# Shaping a minibinder for a KAP NTPase domain-containing protein

The target is a KAP NTPase domain-containing protein from Candidatus Nitrosopelagicus sp.

Target sequence: MKHMDVGIFNIKTLAAHVSNHIPTNKPYLIGIDGLAGSGKTTFLTKLIQVLENENLKVTVISMDRSFWKKIRTEACRESRFDSERDSVGEDYDWRRLKLEVLVPLREGKTPVGLPRGQVLVVEGCFSLRNELQEFYKLKIFTDVPRDMALIRAVDRDGEEERYWYENYWRQEENLYIRTHDPMQRAELVIDGCREIANDEVHLKLTTAFSRQLTAAADA

Starting binder: MSESYIKETKDEIVVVAGDLKIVIEKLEELEEGILAKTVTIKNPDGSIVKLEGQIVQLEPEKEYIWLEIKDKETGLRGIALLVKKEVKQ

Modelled complex:
Amino acid sequence: MKHMDVGIFNIKTLAAHVSNHIPTNKPYLIGIDGLAGSGKTTFLTKLIQVLENENLKVTVISMDRSFWKKIRTEACRESRFDSERDSVGEDYDWRRLKLEVLVPLREGKTPVGLPRGQVLVVEGCFSLRNELQEFYKLKIFTDVPRDMALIRAVDRDGEEERYWYENYWRQEENLYIRTHDPMQRAELVIDGCREIANDEVHLKLTTAFSRQLTAAADA
Amino acid sequence: MSESYIKETKDEIVVVAGDLKIVIEKLEELEEGILAKTVTIKNPDGSIVKLEGQIVQLEPEKEYIWLEIKDKETGLRGIALLVKKEVKQ
């Protein structure tokens, strides 16, 4: 629990793996999930760099930028958190993502408003939900302890946001983890507390896929 | 190299991302972003989509820029693209 040295992989090795496994006539789809403050964006930025160094065209879809239902979220913050919530993660229009992007890509089509490319990354909270996970060729989860996530959120957004993080987003996150178990579904679970230095990424958990990455680097 | 760039003038923003092209005709600068008179999207398959009533936002992130286009009336985001800042020749 305290300090577990689970393992390290080189992000260039991951990029090489992706480069060697690009599907025919459709992009390599990567889902990157993690709770608020987990380091998703930092990992994503580095991943894009190494993928581009492999001469791969990368398209990124951000759940927060493309599918966040801000008006609904603000209304939910003003209501009680009770049994009237039918489903977790409805602050994001995951149905539109599935119908307008993921299904067309699986069928070999290019969705409206997206360029063609070899890699497509869906990044954001709840992106590994049960209804979407089957579309991804690779699933990645960034993890940090909840107290660290809170510190990061308050440092970034100010003390006035602490109440909403503790009383709204934490409830959504708890329900998501309990009902969708995104960390168990991920092929890579990354320690979001550790910085990426010298292309080394620290693991939170060992998986069959992470062992493949470690073995490939030694070979 | 990637054929990605953003070119902004007084009256328009042109975004090229590989075989995708978006031309945004500006109408007014608002606090929440640029209100577009039109947004014309030329998709990779050659199809063309024209949108009105869109708010466009550009947000720098290191060597990239997030381009966001969302409907002013509904607030729903239709397009968000991460585009490299540096213009290729």

Every structure and outcome here reflects how a predictive model sees the interface, and none was measured in a laboratory.

## Around target R65 and P115

What happens when the binder changes A to L at position 17 and R to T at position 77? A17 rests against target P115, while loop residue R77 touches target S66 and hydrogen-bonds through its backbone to target R96.

Result: Predicted affinity increases, and this variant becomes the template for further mutations. L17 still meets P115, while T77 keeps the R96 bond and adds one to the S66 backbone. Either leucine's larger nonpolar surface or threonine's hydroxyl could be responsible.

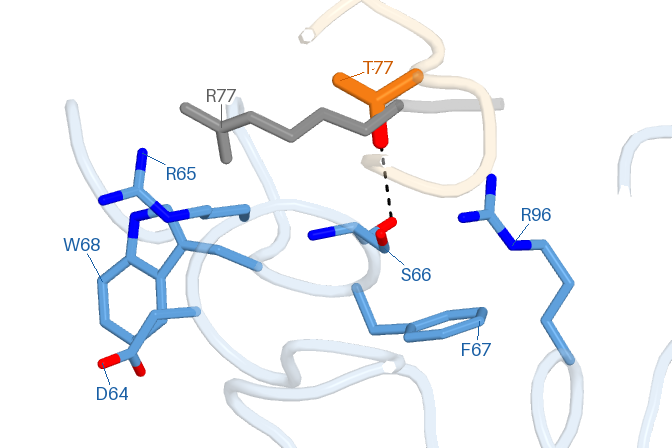
R to T at position 77 near target S66 and R96, with the old side chain gray, the new one orange and target residues blue. These views use one predicted model apiece and draw its polar contacts as dashes; a bond that most other predictions lack is treated as absent in the text.

What about A to R at position 80? This loop alanine lies against target R65, its backbone bonded to target S66.

Result: The mutation is expected to reduce affinity greatly. No reliable binding pose emerges, plausibly because arginine is too bulky for such a close approach.

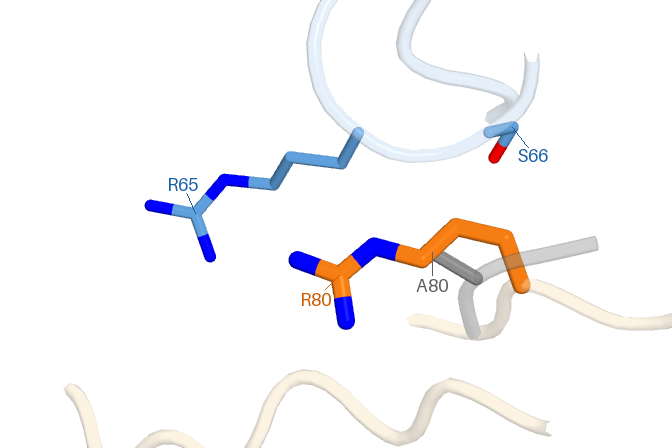
A to R at position 80, beside target R65 and S66.

How do L to M at position 20 and P to K at position 44 fare? Strand residue L20 covers target G113, L114 and P115, and loop residue P44 meets target T110, L114, P115 and R116.

Result: Predicted affinity decreases sharply, and the binder's placement becomes uncertain. Lysine may repel R116, or flexible methionine may fit less snugly.

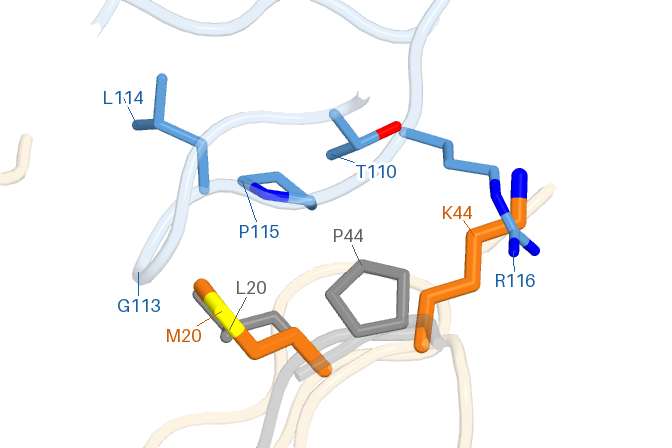
P to K at position 44 and L to M at position 20, overlaid on the template's pose near target G113 through R116.

What follows from E to R at position 68, G to L at position 75 and G to I at position 78? Strand residue E68 forms a salt bridge with target R65. In the binder's loop, G75 has no stable partner and G78 grazes target S66.

Result: A large decrease in affinity is predicted. R68 hardly reaches R65, neither new loop residue engages, and binder Y64 loses target I48 and E52. Charge repulsion or strain from replacing glycines could explain this.

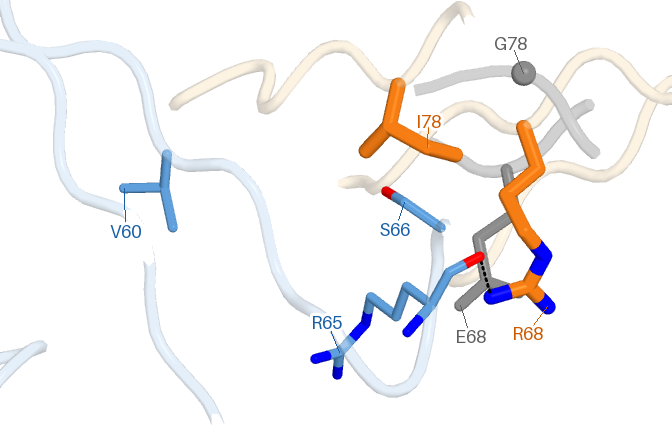
E to R at position 68 and G to I at position 78, near target V60, R65 and S66.

## The target strand from K57 to S62 and its surroundings

What does G to Y at position 18 do? This loop glycine only brushes target K57.

Result: It is expected to enhance affinity and joins the template. Y18 lies against target K57, V58 and P115 and hydrogen-bonds to the V58 backbone, while binder E61 gains contact with target T41. The ring appears to bridge the target's strand and neighboring loop.

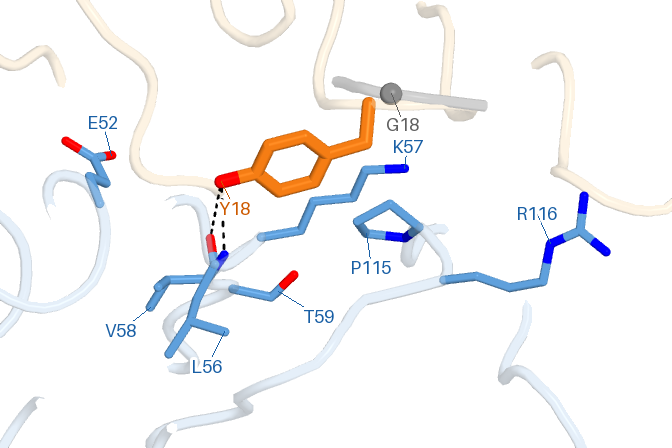
G to Y at position 18, among target K57, V58 and P115.

What if the variant carries E to D at position 3, E to D at position 63 and E to T at position 68? E3 has no lasting contact, loop residue E63 touches and hydrogen-bonds to target Q49, and E68 pairs with target R65.

Result: Predicted affinity increases, so all three enter the template. Neither aspartate engages, and T68 only skims R65. However, binder W66 and I79 gain target I61 and V101 respectively, and binder L82 bonds backbone to backbone with target V60. Shorter side chains may let the binder settle closer.

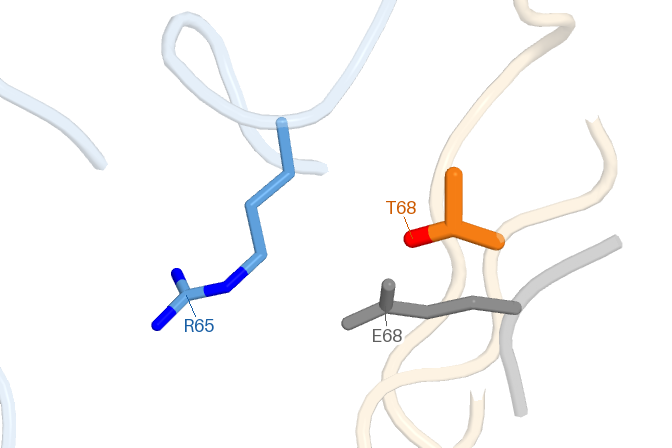
E to T at position 68, beside target R65.

What comes of restoring starting residues with L to A at position 17 and Y to G at position 18? Both template residues touch target P115, and Y18 also holds target K57 and V58.

Result: This pair is expected to reduce affinity substantially. A17 still reaches P115, but G18 disengages, and the recent gains at binder W66, I79 and L82 disappear. A new salt bridge from binder D3 to K57 apparently cannot compensate.

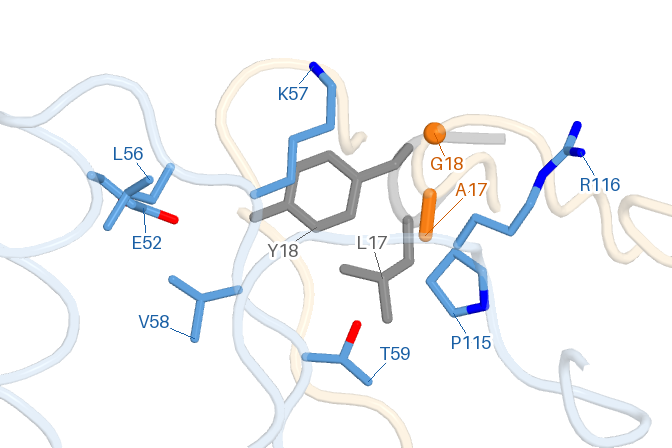
Y to G at position 18 and L to A at position 17, near target K57, V58 and P115.

How does the template respond to Y to R at position 18, D to N at position 19 and E to K at position 59? Y18 spans target K57, V58 and P115, while D19 and E59 form salt bridges with target R116 and R65 respectively.

Result: Predicted affinity falls steeply, with no dependable pose. Each mutation makes the binder more positive near a basic target residue, suggesting repulsion.

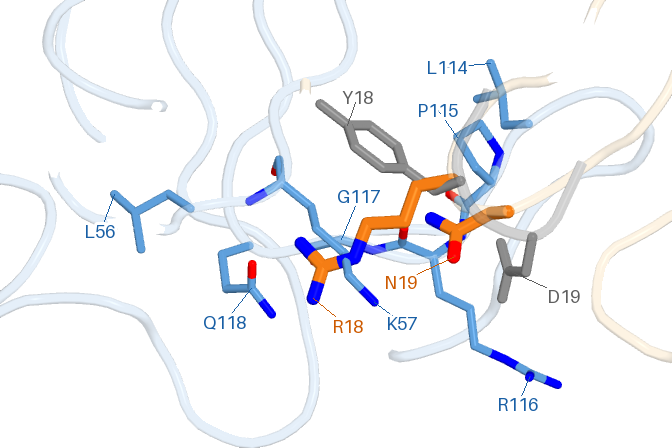
Y to R at position 18 and D to N at position 19, overlaid on the template's pose near target K57 and R116.

## The target loop from V112 to R116

What is the effect of L to M at position 20 with K to R at position 62? L20 sits against target G113 through P115, and loop residue K62 hydrogen-bonds to target T42.

Result: Predicted affinity decreases. M20 keeps the same partners, and R62 keeps its bond while adding packing against target T42 and T45. Yet binder N43, W66 and I79 lose their packing with target V112, I61 and V101 respectively, so either mutation may shift the fit.

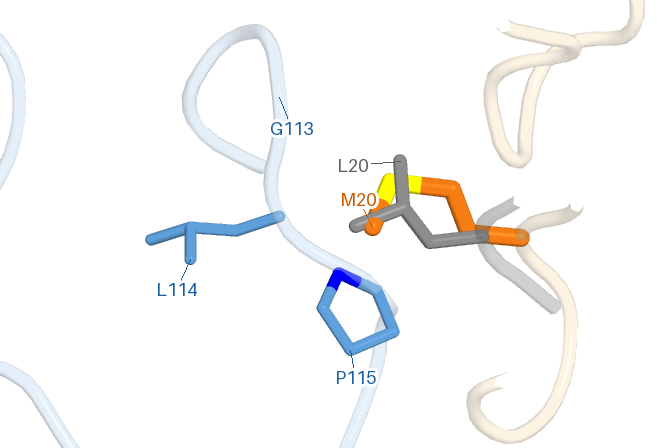
L to M at position 20, against target G113, L114 and P115.

And N to W at position 43? This strand asparagine touches target V112 and hydrogen-bonds to the backbone of target G113.

Result: Affinity is expected to drop greatly, and the binder cannot be placed with confidence. Tryptophan probably crowds a site suited to a compact amide.

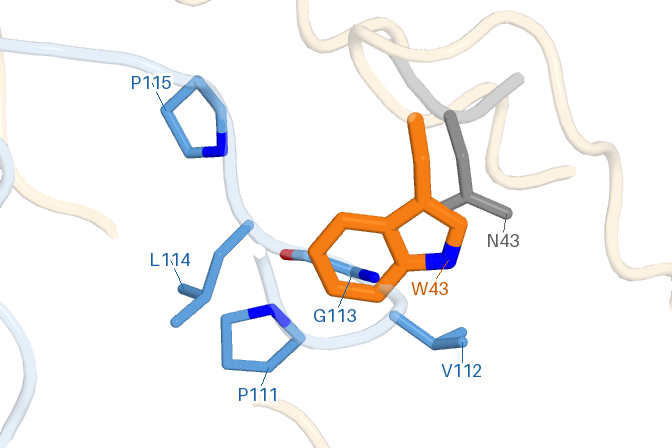
N to W at position 43, overlaid on the template's pose near target V112 and G113.

What about Y to F at position 18, P to K at position 44 and L to Q at position 76? Y18 bonds to target V58, P44 lies along target L114 through R116, and loop residue L76 grazes target W68 and R96.

Result: Predicted affinity decreases markedly. F18 keeps its packing but loses the hydrogen bond, K44 puts positive charge beside R116, and binder N43 loses target V112. These costs seem to outweigh Q76's firmer contact with R96.

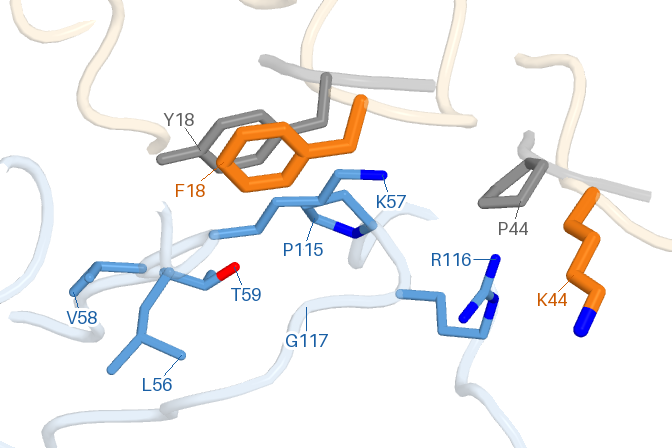
Y to F at position 18 and P to K at position 44, near target V58, P115 and R116.

What does Y to G at position 18 do alone? The tyrosine contacts target K57, V58 and P115.

Result: A large loss of affinity is predicted. G18 makes no lasting contact, and binder I79 leaves target I61 and V101, although binder P44 gains a backbone bond to target R116. This isolates tyrosine's contribution and suggests that it also steadies distant contacts.

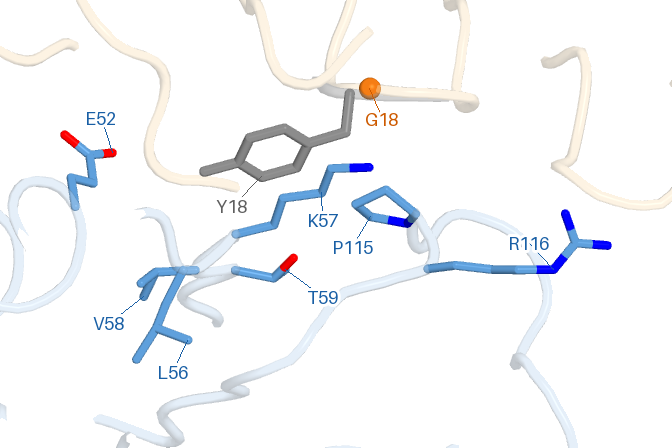
Y to G at position 18, near target K57, V58 and P115.

## Binder position 17 and the wider contact face

How do L to E at position 17 and A to L at position 80 turn out? L17 touches target P115, while A80 nestles against target R65, its backbone bonded to target S62 and S66.

Result: They are expected to reduce affinity sharply, leaving no convincing pose. Glutamate may be poorly suited to nonpolar P115, and leucine may obstruct the backbone bonds.

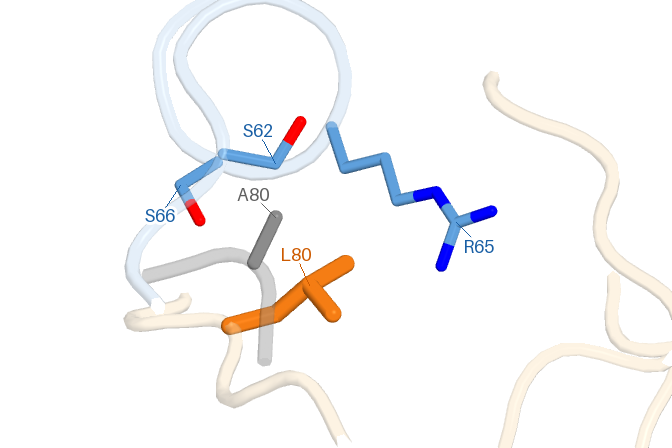
A to L at position 80, beside target S62, R65 and S66.

What happens with L to W at position 17, V to M at position 49 and T to Y at position 74? L17 meets target P115, while V49 and T74 only brush target V112 and K70 respectively.

Result: Predicted affinity is far lower, and the pose is unresolved. All three side chains grow, so crowding is possible, but no contacts identify the cause.

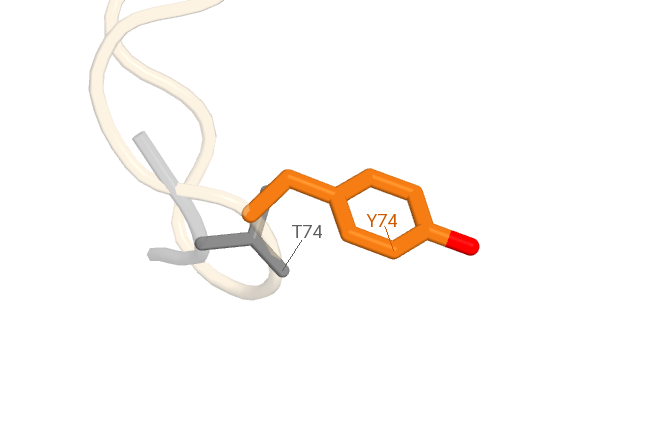
T to Y at position 74, overlaid on the template's pose, with no target residue close enough to draw.

What follows from L to Y at position 17, L to V at position 20 and E to Y at position 59? Both leucines touch target P115, and strand residue E59 pairs with target R65.

Result: Predicted affinity decreases greatly. Y17 adds target T59 and a bond to the backbone of target V60, V20 keeps its partners, and Y59 trades the salt bridge for packing. Binder D19 and T77 gain contacts while P44, E61 and W66 lose some, a mixed picture that does not clearly explain the drop.

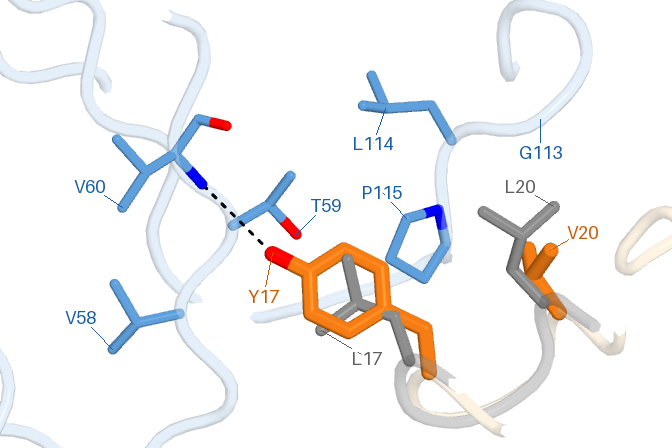
L to V at position 20 and L to Y at position 17, near target T59, V60 and P115.

## What this target wants

The best design carries D3, L17, Y18, D63, T68 and T77. Its interface is confidently modelled, and its predicted affinity is far above that of the start.

Final binder: MSDSYIKETKDEIVVVLYDLKIVIEKLEELEEGILAKTVTIKNPDGSIVKLEGQIVQLEPEKDYIWLTIKDKETGLTGIALLVKKEVKQ

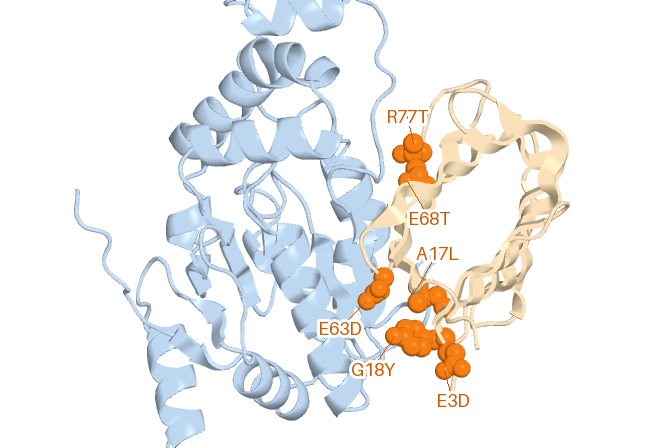
The final complex, with the target pale blue, the binder pale orange and side chains that differ from the start as orange spheres.

The predictions favor tyrosine at binder position 18, with a ring for packing and a hydroxyl for the backbone of target V58. Around target P115, they favor nonpolar L17, L20 and P44 on the binder, flanked by a compact amide at position 43 and an acid at position 19.

Along the target strand, the favored design packs binder W66, I79 and L82, and makes backbone bonds through L82 and a small A80. Binder T77 offers a hydroxyl to the adjoining target loop, while acidic E59 and E61 pair with target R65. A salt bridge from position 68 appears dispensable.

The predictions disfavor removing Y18 or adding bulk at positions 43 and 80. They also argue against positive charge facing target K57, R65 or R116, though that evidence comes mostly from combined mutations.